# Designing a minibinder against a LAGLIDADG homing endonuclease

Our target is a LAGLIDADG homing endonuclease.

Target sequence: MLEFIAKYWLEFVFSLAISGLTVWFRRISGKVKKQQAVNNGVKALLRNEIVQEYNRYSDKGFCPIYARENIESLYKEYHELGGNGTITELVGKLHSLPTEKE

Starting binder: FIIIIRIRIPLRRLRRIIRRIIRELRRLIRRLIRQIRVLRRLLRKLPRRGNRRKRRRVRRLLEEVEENLEEAEELRDIFELIEEPISPTIMIR

Predicted complex (target, then binder):
């Protein structure tokens, strides 16, 4: 008889635990939806940094190899986050700058 | 007792649901780790002077993402711990 009662309570407690963890998972899933907003924020910061660094060296008339590699590294991360378009053209224009001051 | 019989039968379904949740958590964790790497790299590349607002914004985002990562990892560990007790061995006993 005690084995029967323990088995009932074990299954009941287990079901309750799974239900509670499922609710917690649903809260985490809601955070996944907010991840799009975080991803867009990161893309905007990367976009602004790439544009600023390009303009800085474009105004100087040359882009050293270290700066070119830095901008390309930022672009790679921007592209992996789904960024595209005008920034790709901007990075392409970077290659038209000499690597040394004239 | 009829409820008990039905609960014992759907252990395969429960296991499948738990494994699906674990997979989704692992996917979320990988995305969060990627975001942390990007934010840390961005923080390293921003000069400390002249960029205080950008650095503060990046640091705030990083803290938010790190907090979400910790929570997701804790939940993943709990679900993985639960998956072991619902193995076919439990059904035999």
């Amino acid at each position: 008889m005690l084995e029967f009662i323990a088995k009932y309570w074990l299954e009941f407690v287990f079901s309750l635990a799974i239900s509670g963890l499922t609710v917690w998972f649903r809260r985490i899933s809601g955070k996944v939806k907010k991840q799009q907003a975080v991803n867009n924020g990161v893309k905007a910061l990367l976009r602004n940094e790439i544009v600023q660094e390009y303009n800085r060296y474009s105004d100087k008339g040359f882009c050293p190899i270290y700066a070119r590699e830095n901008i390309e590294s930022l672009y790679k991360e921007y592209h992996e986050l789904g960024g595209n378009g005008t920034i790709t053209e901007l990075v392409g224009k970077l290659h038209s700058l000499p690597t040394e001051k004239e | 007792f009829i409820i008990i019989i039905r609960i014992r039968i759907p252990l395969r379904r429960l296991r499948r649901i738990i494994r699906r949740i674990i997979r989704e958590l692992r996917r979320l964790i990988r995305r969060l780790i990627r975001q942390i790497r990007v934010l840390r790299r961005l923080l390293r590349k921003l000069p400390r002077r002249g960029n205080r607002r950008k650095r503060r914004r990046v640091r705030r985002l990083l803290e938010e993402v790190e907090e979400n990562l910790e929570e997701a990892e804790e939940l993943r560990d709990i679900f993985e711990l639960i998956e072991e007790p619902i193995s076919p061995t439990i059904m035999i006993r």

Every structure we discuss, and every gain, loss or tie in binding, is computed rather than measured.

## 1. R8->G/L25->E/L28->V/L75->V

Predicted affinity for the R8->G/L25->E/L28->V/L75->V variant stays about the same. Binder position 75 sits in helix 2, the others in helix 1. Neither version can be placed reliably on the target, so we have no contacts to compare. The starting design remains our incumbent, the best so far.

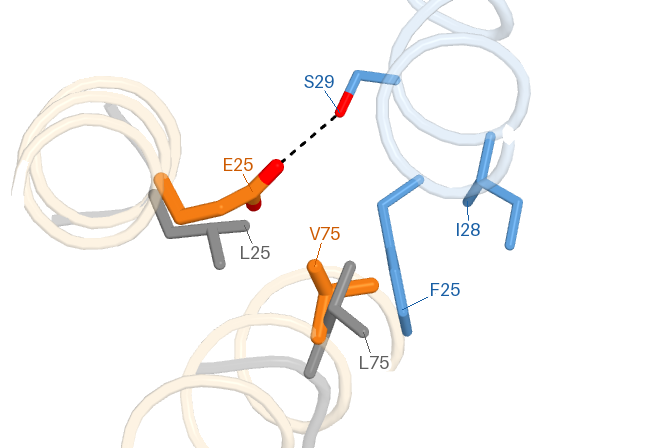
L75->V and L25->E near target F25, I28 and S29, with the old binder overlaid on the new pose, old side chains gray, new ones orange and target residues blue. Dashes in these pictures mark polar contacts in a single prediction; only those that persist from model to model count as bonds in the text.

## 2. I4->T

With I4->T, the binder is predicted to hold the target about as tightly. This puts a hydroxyl group early in helix 1, but the binding mode remains uncertain, and we keep the incumbent.

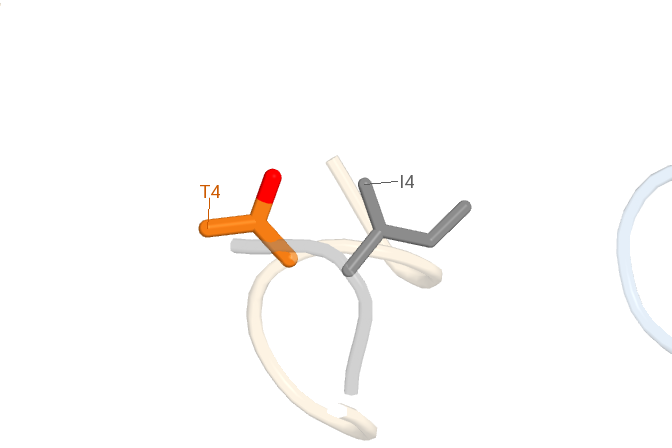
I4->T in overlay, with no target residue near enough to draw.

## 3. R57->V

Next comes R57->V, and predicted binding holds. Removing a positive charge from helix 2 yields no dependable interface, so the arginine stays.

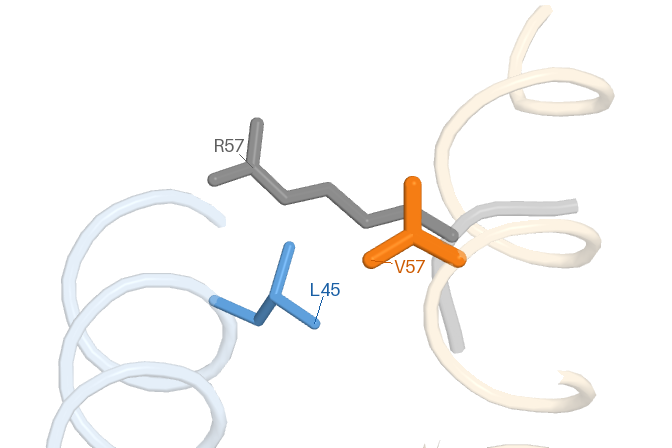
R57->V with target L45.

## 4. R8->Q

Predicted affinity for the R8->Q variant is essentially unchanged. Glutamine, like glycine earlier, removes this helix 1 charge without settling where the binder sits. We leave it behind.

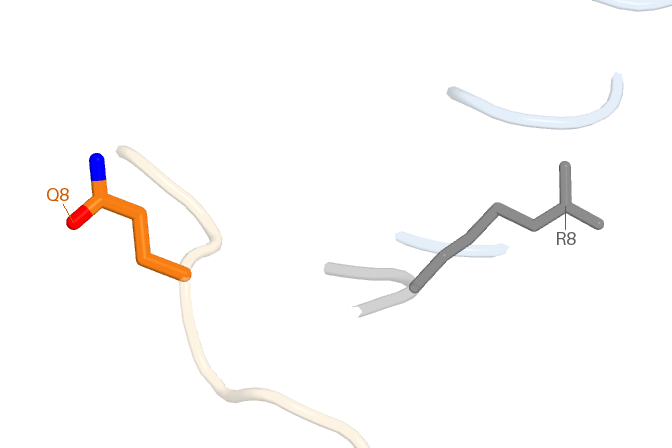
R8->Q in overlay, with no target residue in drawing range.

## 5. I4->V/L14->Y/L25->I/Q35->S

With I4->V/L14->Y/L25->I/Q35->S, the binder is expected to bind about as well as before. These substitutions reshape side chains along helix 1, yet its placement is still unresolved. None is carried forward.

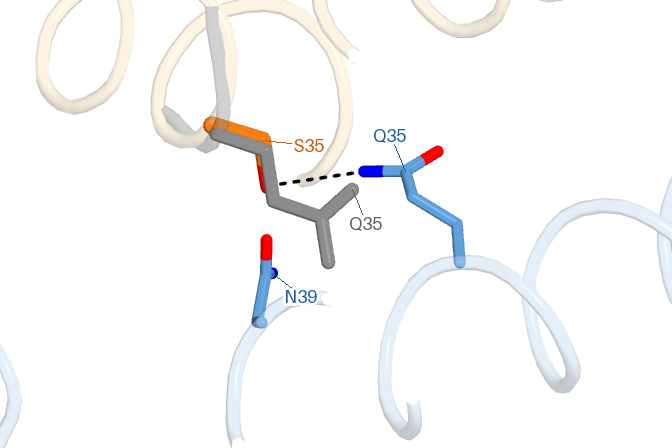
Binder Q35->S in overlay, beside target Q35 and N39.

## 6. K45->G

We turn to K45->G, where computed binding holds steady. Glycine removes a charged side chain late in helix 1 and generally loosens helices, but we have no trustworthy complex in which to judge that. The incumbent stands.

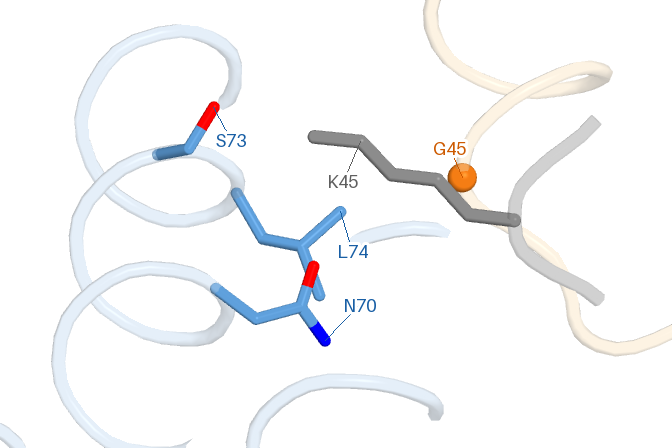
K45->G with target N70, S73 and L74.

## 7. L75->A

Predicted affinity for the L75->A variant stays about level. Trimming this helix 2 leucine to a methyl group leaves the docking uncertain, and we remain with the starting sequence.

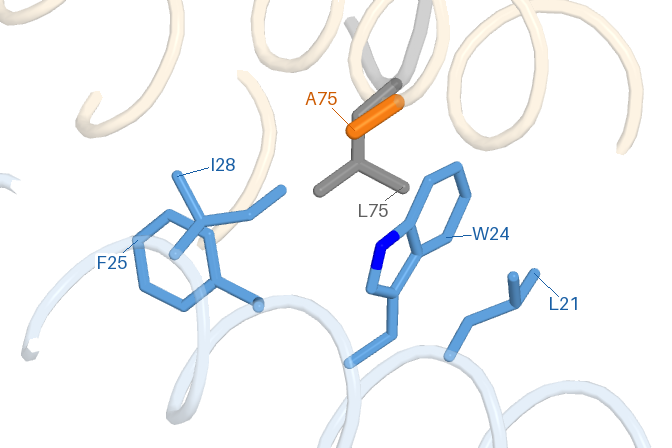
L75->A with target L21, W24, F25 and I28.

## 8. L75->D

With L75->D, the binder is predicted to bind more tightly, and for the first time we have a well-defined complex. Binder D75 rests against target W24 and forms salt bridges with target R27 and K31.

Why might aspartate succeed? Leucine, valine and alanine offer no charge to those basic residues, so we can infer that charge pairing helps locate helix 2. This variant becomes the incumbent.

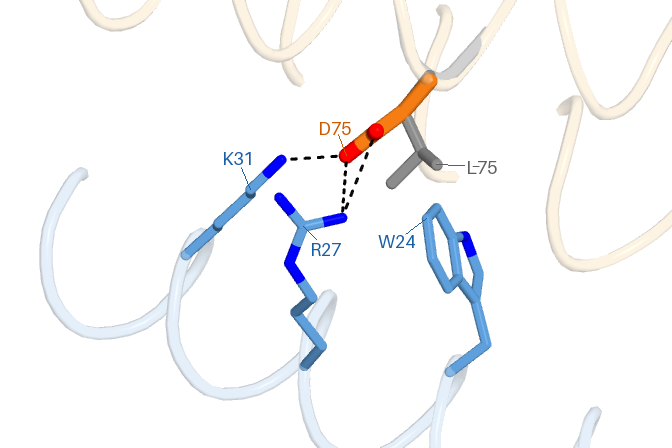
L75->D in overlay, with target W24, R27 and K31.

## 9. P10->N/P47->A

Now consider P10->N/P47->A: predicted binding improves. Neither helix 1 proline has a consistent partner on the target. The new N10 lies against target F14, while A47 still makes no lasting contact, and binder R41 loses its packing with target E77.

Proline cannot donate a backbone hydrogen bond, so a more regular helix may contribute alongside the new contact. We cannot separate the two substitutions, and both go forward.

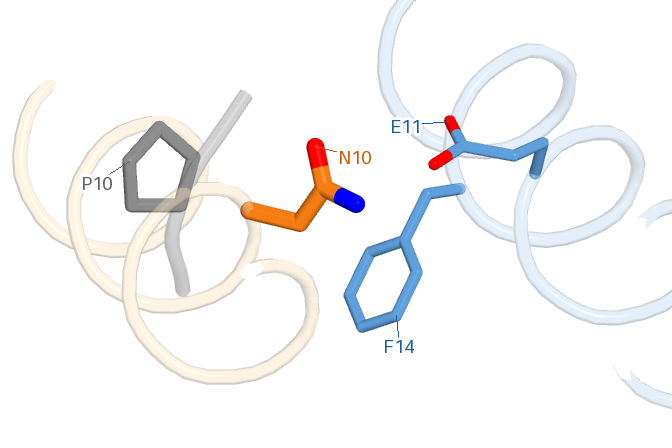
P10->N with target E11 and F14.

## 10. D75->I

Predicted affinity for the D75->I variant goes down. Isoleucine keeps helix 2 against target W24 and reaches target I28, but gives up the salt bridges to R27 and K31. Elsewhere, binder L61 gains target V38, while binder L14 and R31 lose target A17 and Q35, respectively.

The added hydrophobic contact apparently cannot replace the charge pairing, which fits the other nonpolar residues we have seen here. We keep D75.

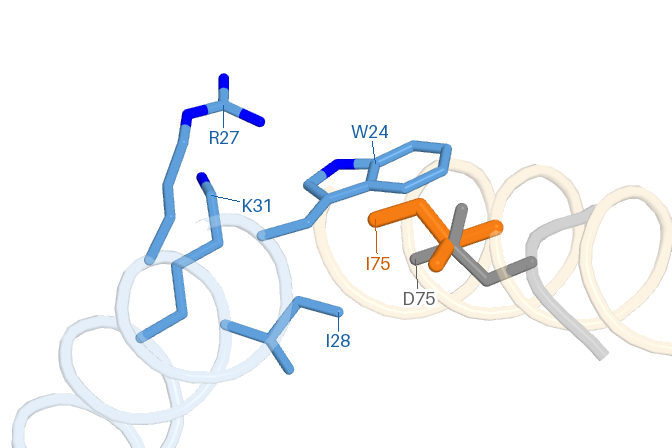
D75->I with target W24, R27, I28 and K31.

## 11. L14->M

With L14->M, the modelled binder grips the target more tightly. Leucine at this helix 1 position touches target A17 and L21; methionine retains both and adds F14 and I18. Its longer, flexible side chain probably fits this hydrophobic stretch better.

Other contacts shift too. Binder I7 gains target F14, and binder R31 moves from target Q35 to N39. Binder R34 leaves target L81, and binder R49 loses its salt bridge to target E53. M14 joins the incumbent.

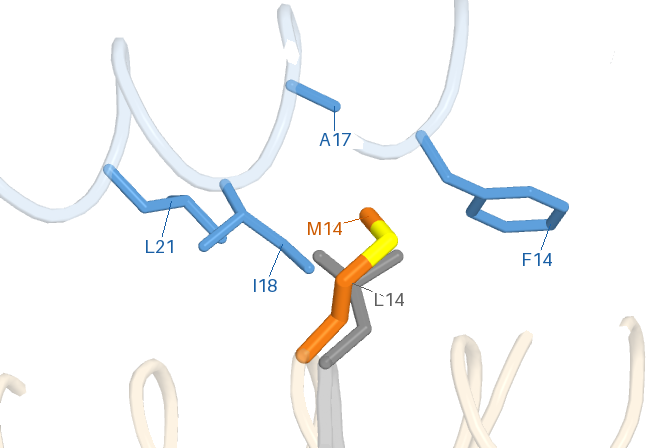
L14->M with target F14, A17, I18 and L21.

## 12. I3->M/Q35->N/I78->D/P85->T

For I3->M/Q35->N/I78->D/P85->T, computed binding worsens. In helix 1, binder Q35 hydrogen-bonds to target Q35 and N39 and nestles against N39 and V42. Asparagine, one carbon shorter, only grazes that region. Binder R31 also loses target N39.

Meanwhile, binder position 3 trades a faint contact with target L10 for packing against K7, and binder I21 gains target W24. Positions 78 and 85, in helix 2, have no regular partners either way. The shortened amide is a plausible cause, but this step does not isolate it. We discard all four.

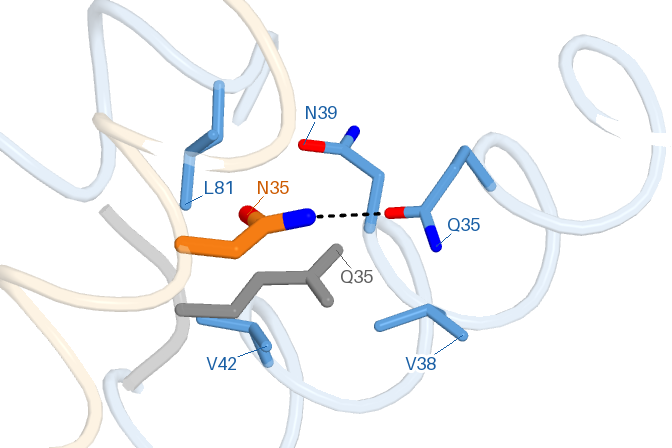
Binder Q35->N with target Q35, V38, N39, V42 and L81.

## 13. R31->I

Predicted affinity for the R31->I variant stays about the same. This helix 1 position switches its packing from target N39 to target Q35. Binder I21 picks up target L21 and W24, and binder R27 picks up target V32. However, binder Q35 loses its hydrogen bond to target N39 and its packing with N39 and V42. Gains and losses may cancel, and the incumbent keeps R31.

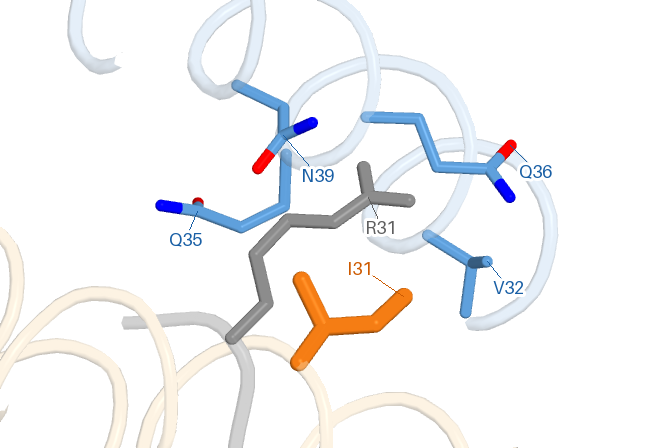
R31->I with target V32, Q35, Q36 and N39.

## 14. E24->L

With E24->L, the binder is expected to bind more tightly. Glutamate, midway along helix 1, merely brushes target F25 and V32. Leucine settles against target F25 and I28, and binder L28 gains target V32.

The likely lesson is that this nonpolar patch suits a hydrocarbon side chain better than a carboxylate, which is costly to take out of water. We carry L24 forward.

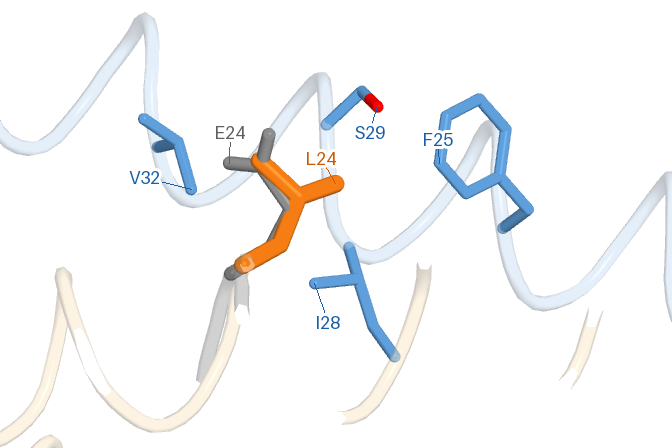
E24->L with target F25, I28, S29 and V32.

## 15. R6->M

That brings us to R6->M, for which predicted binding holds. Early in helix 1, arginine forms a salt bridge with target E11. Methionine instead lies along target K7, L10 and E11, while binder L24 gains target S29. Here packing seems to compensate for a lost charge pair, with no clear advantage, so R6 stays.

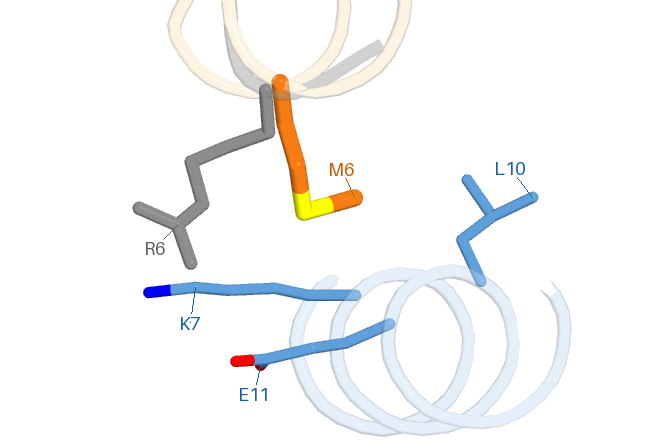
R6->M with target K7, L10 and E11.

## 16. L32->D/V38->A/R41->T/K45->S

Predicted affinity for the L32->D/V38->A/R41->T/K45->S variant goes up. Let's follow these along helix 1. D32 hydrogen-bonds to target Q35, where leucine simply makes contact. A38 keeps target E77 and exchanges V42 and L46 for L81. T41 gives up arginine's hydrogen bonds to target N70 and S73 and sits against S73, L74 and E77. S45 replaces lysine's salt bridges to target E49 and E53 with hydrogen bonds to E49 and N70, and also meets L74.

Nearby, binder L28 gains packing with target K31 and a backbone hydrogen bond to target Q35. Binder R31 shifts from target N39 to target Q35, while binder Q35 loses hydrogen bonds to both.

Shorter side chains may let this end of the helix fit more snugly, but the credit belongs to the group. All four enter the incumbent.

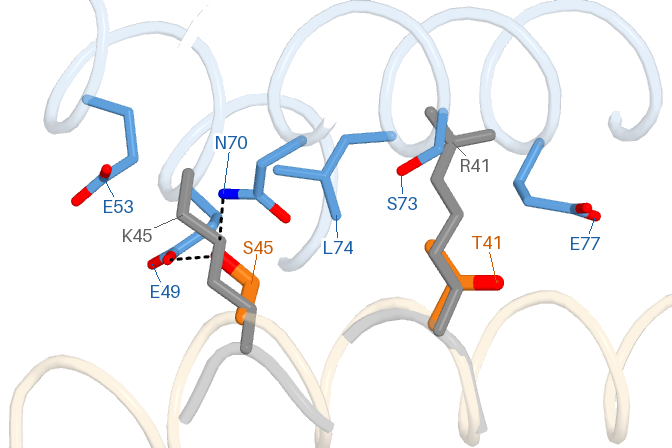
R41->T and K45->S in overlay, with target E49, E53, N70, S73, L74 and E77.

## 17. F1->S/R31->I/I82->L/P88->A

With F1->S/R31->I/I82->L/P88->A, the binder is predicted to bind more tightly. In helix 1, I31 touches target Q35, as arginine does. In helix 2, L82 comes just within reach of target L21. Position 88 in that helix and position 1 in the terminal loop have no persistent contacts before or after.

Binder I21, L24 and R27 gain target L21, S29 and V32, respectively. Against that, binder L28 loses its backbone hydrogen bond to target Q35, binder R37 its salt bridge to target E80, and binder L42 its contact with target L46.

Recall that R31->I alone is neutral in an earlier background. The contacts do not tell us what drives this gain, and we keep the whole set.

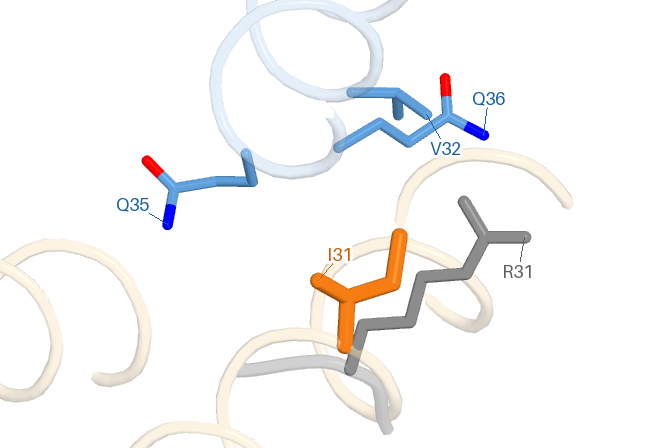
R31->I with target V32, Q35 and Q36.

## What the target asks of a binder

This incumbent is our best design overall, with a confidently modelled interface and far better predicted binding than the start.

Final binder: SIIIIRIRINLRRMRRIIRRIIRLLRRLIRIDIRQIRALRTLLRSLARRGNRRKRRRVRRLLEEVEENLEEAEEDRDIFELLEEPISATIMIR

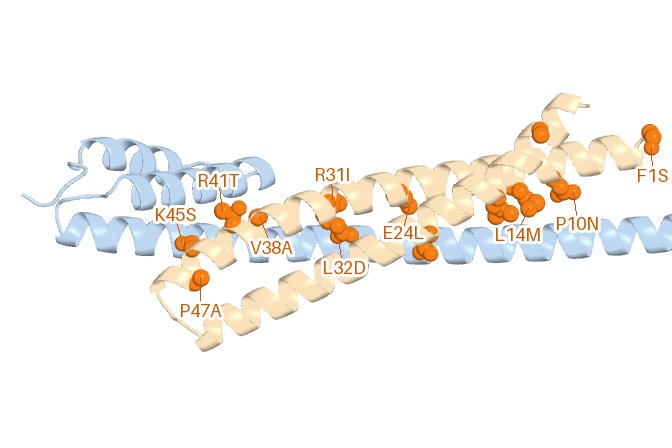
The whole final complex, with the target pale blue, the binder pale orange and side chains that differ from the start as orange spheres.

So what do the predictions favor? First, a long helix with a nonpolar face. Binder I7, L11, M14, I17, I18, I21, L24, L25 and L28 cover the target's hydrophobic stripe from L10 to V32. Single substitutions support flexible methionine at 14 and leucine over glutamate at 24.

Second, they favor polar partners and compact side chains farther along. In the final model, binder D32 and Q35 both hydrogen-bond to target Q35. Small A38, T41 and S45 fit against the target helix spanning N70 to L81, and binder R49 pairs with target E49 and E53. Our evidence for these choices comes from grouped substitutions and modelled contacts, so it is less specific.

Third, they favor negative charge on helix 2 near target R27 and K31. Aspartate at 75 is the substitution that first defines the complex, although in the final model it retains only its packing with target W24, alongside binder F79, and binder E71 supplies the salt bridge to target K31.

The predictions argue against a nonpolar residue at binder position 75 and an acid at 24. More tentatively, they suggest avoiding prolines within helix 1, long basic side chains at 41 and 45, and a shortened amide at 35.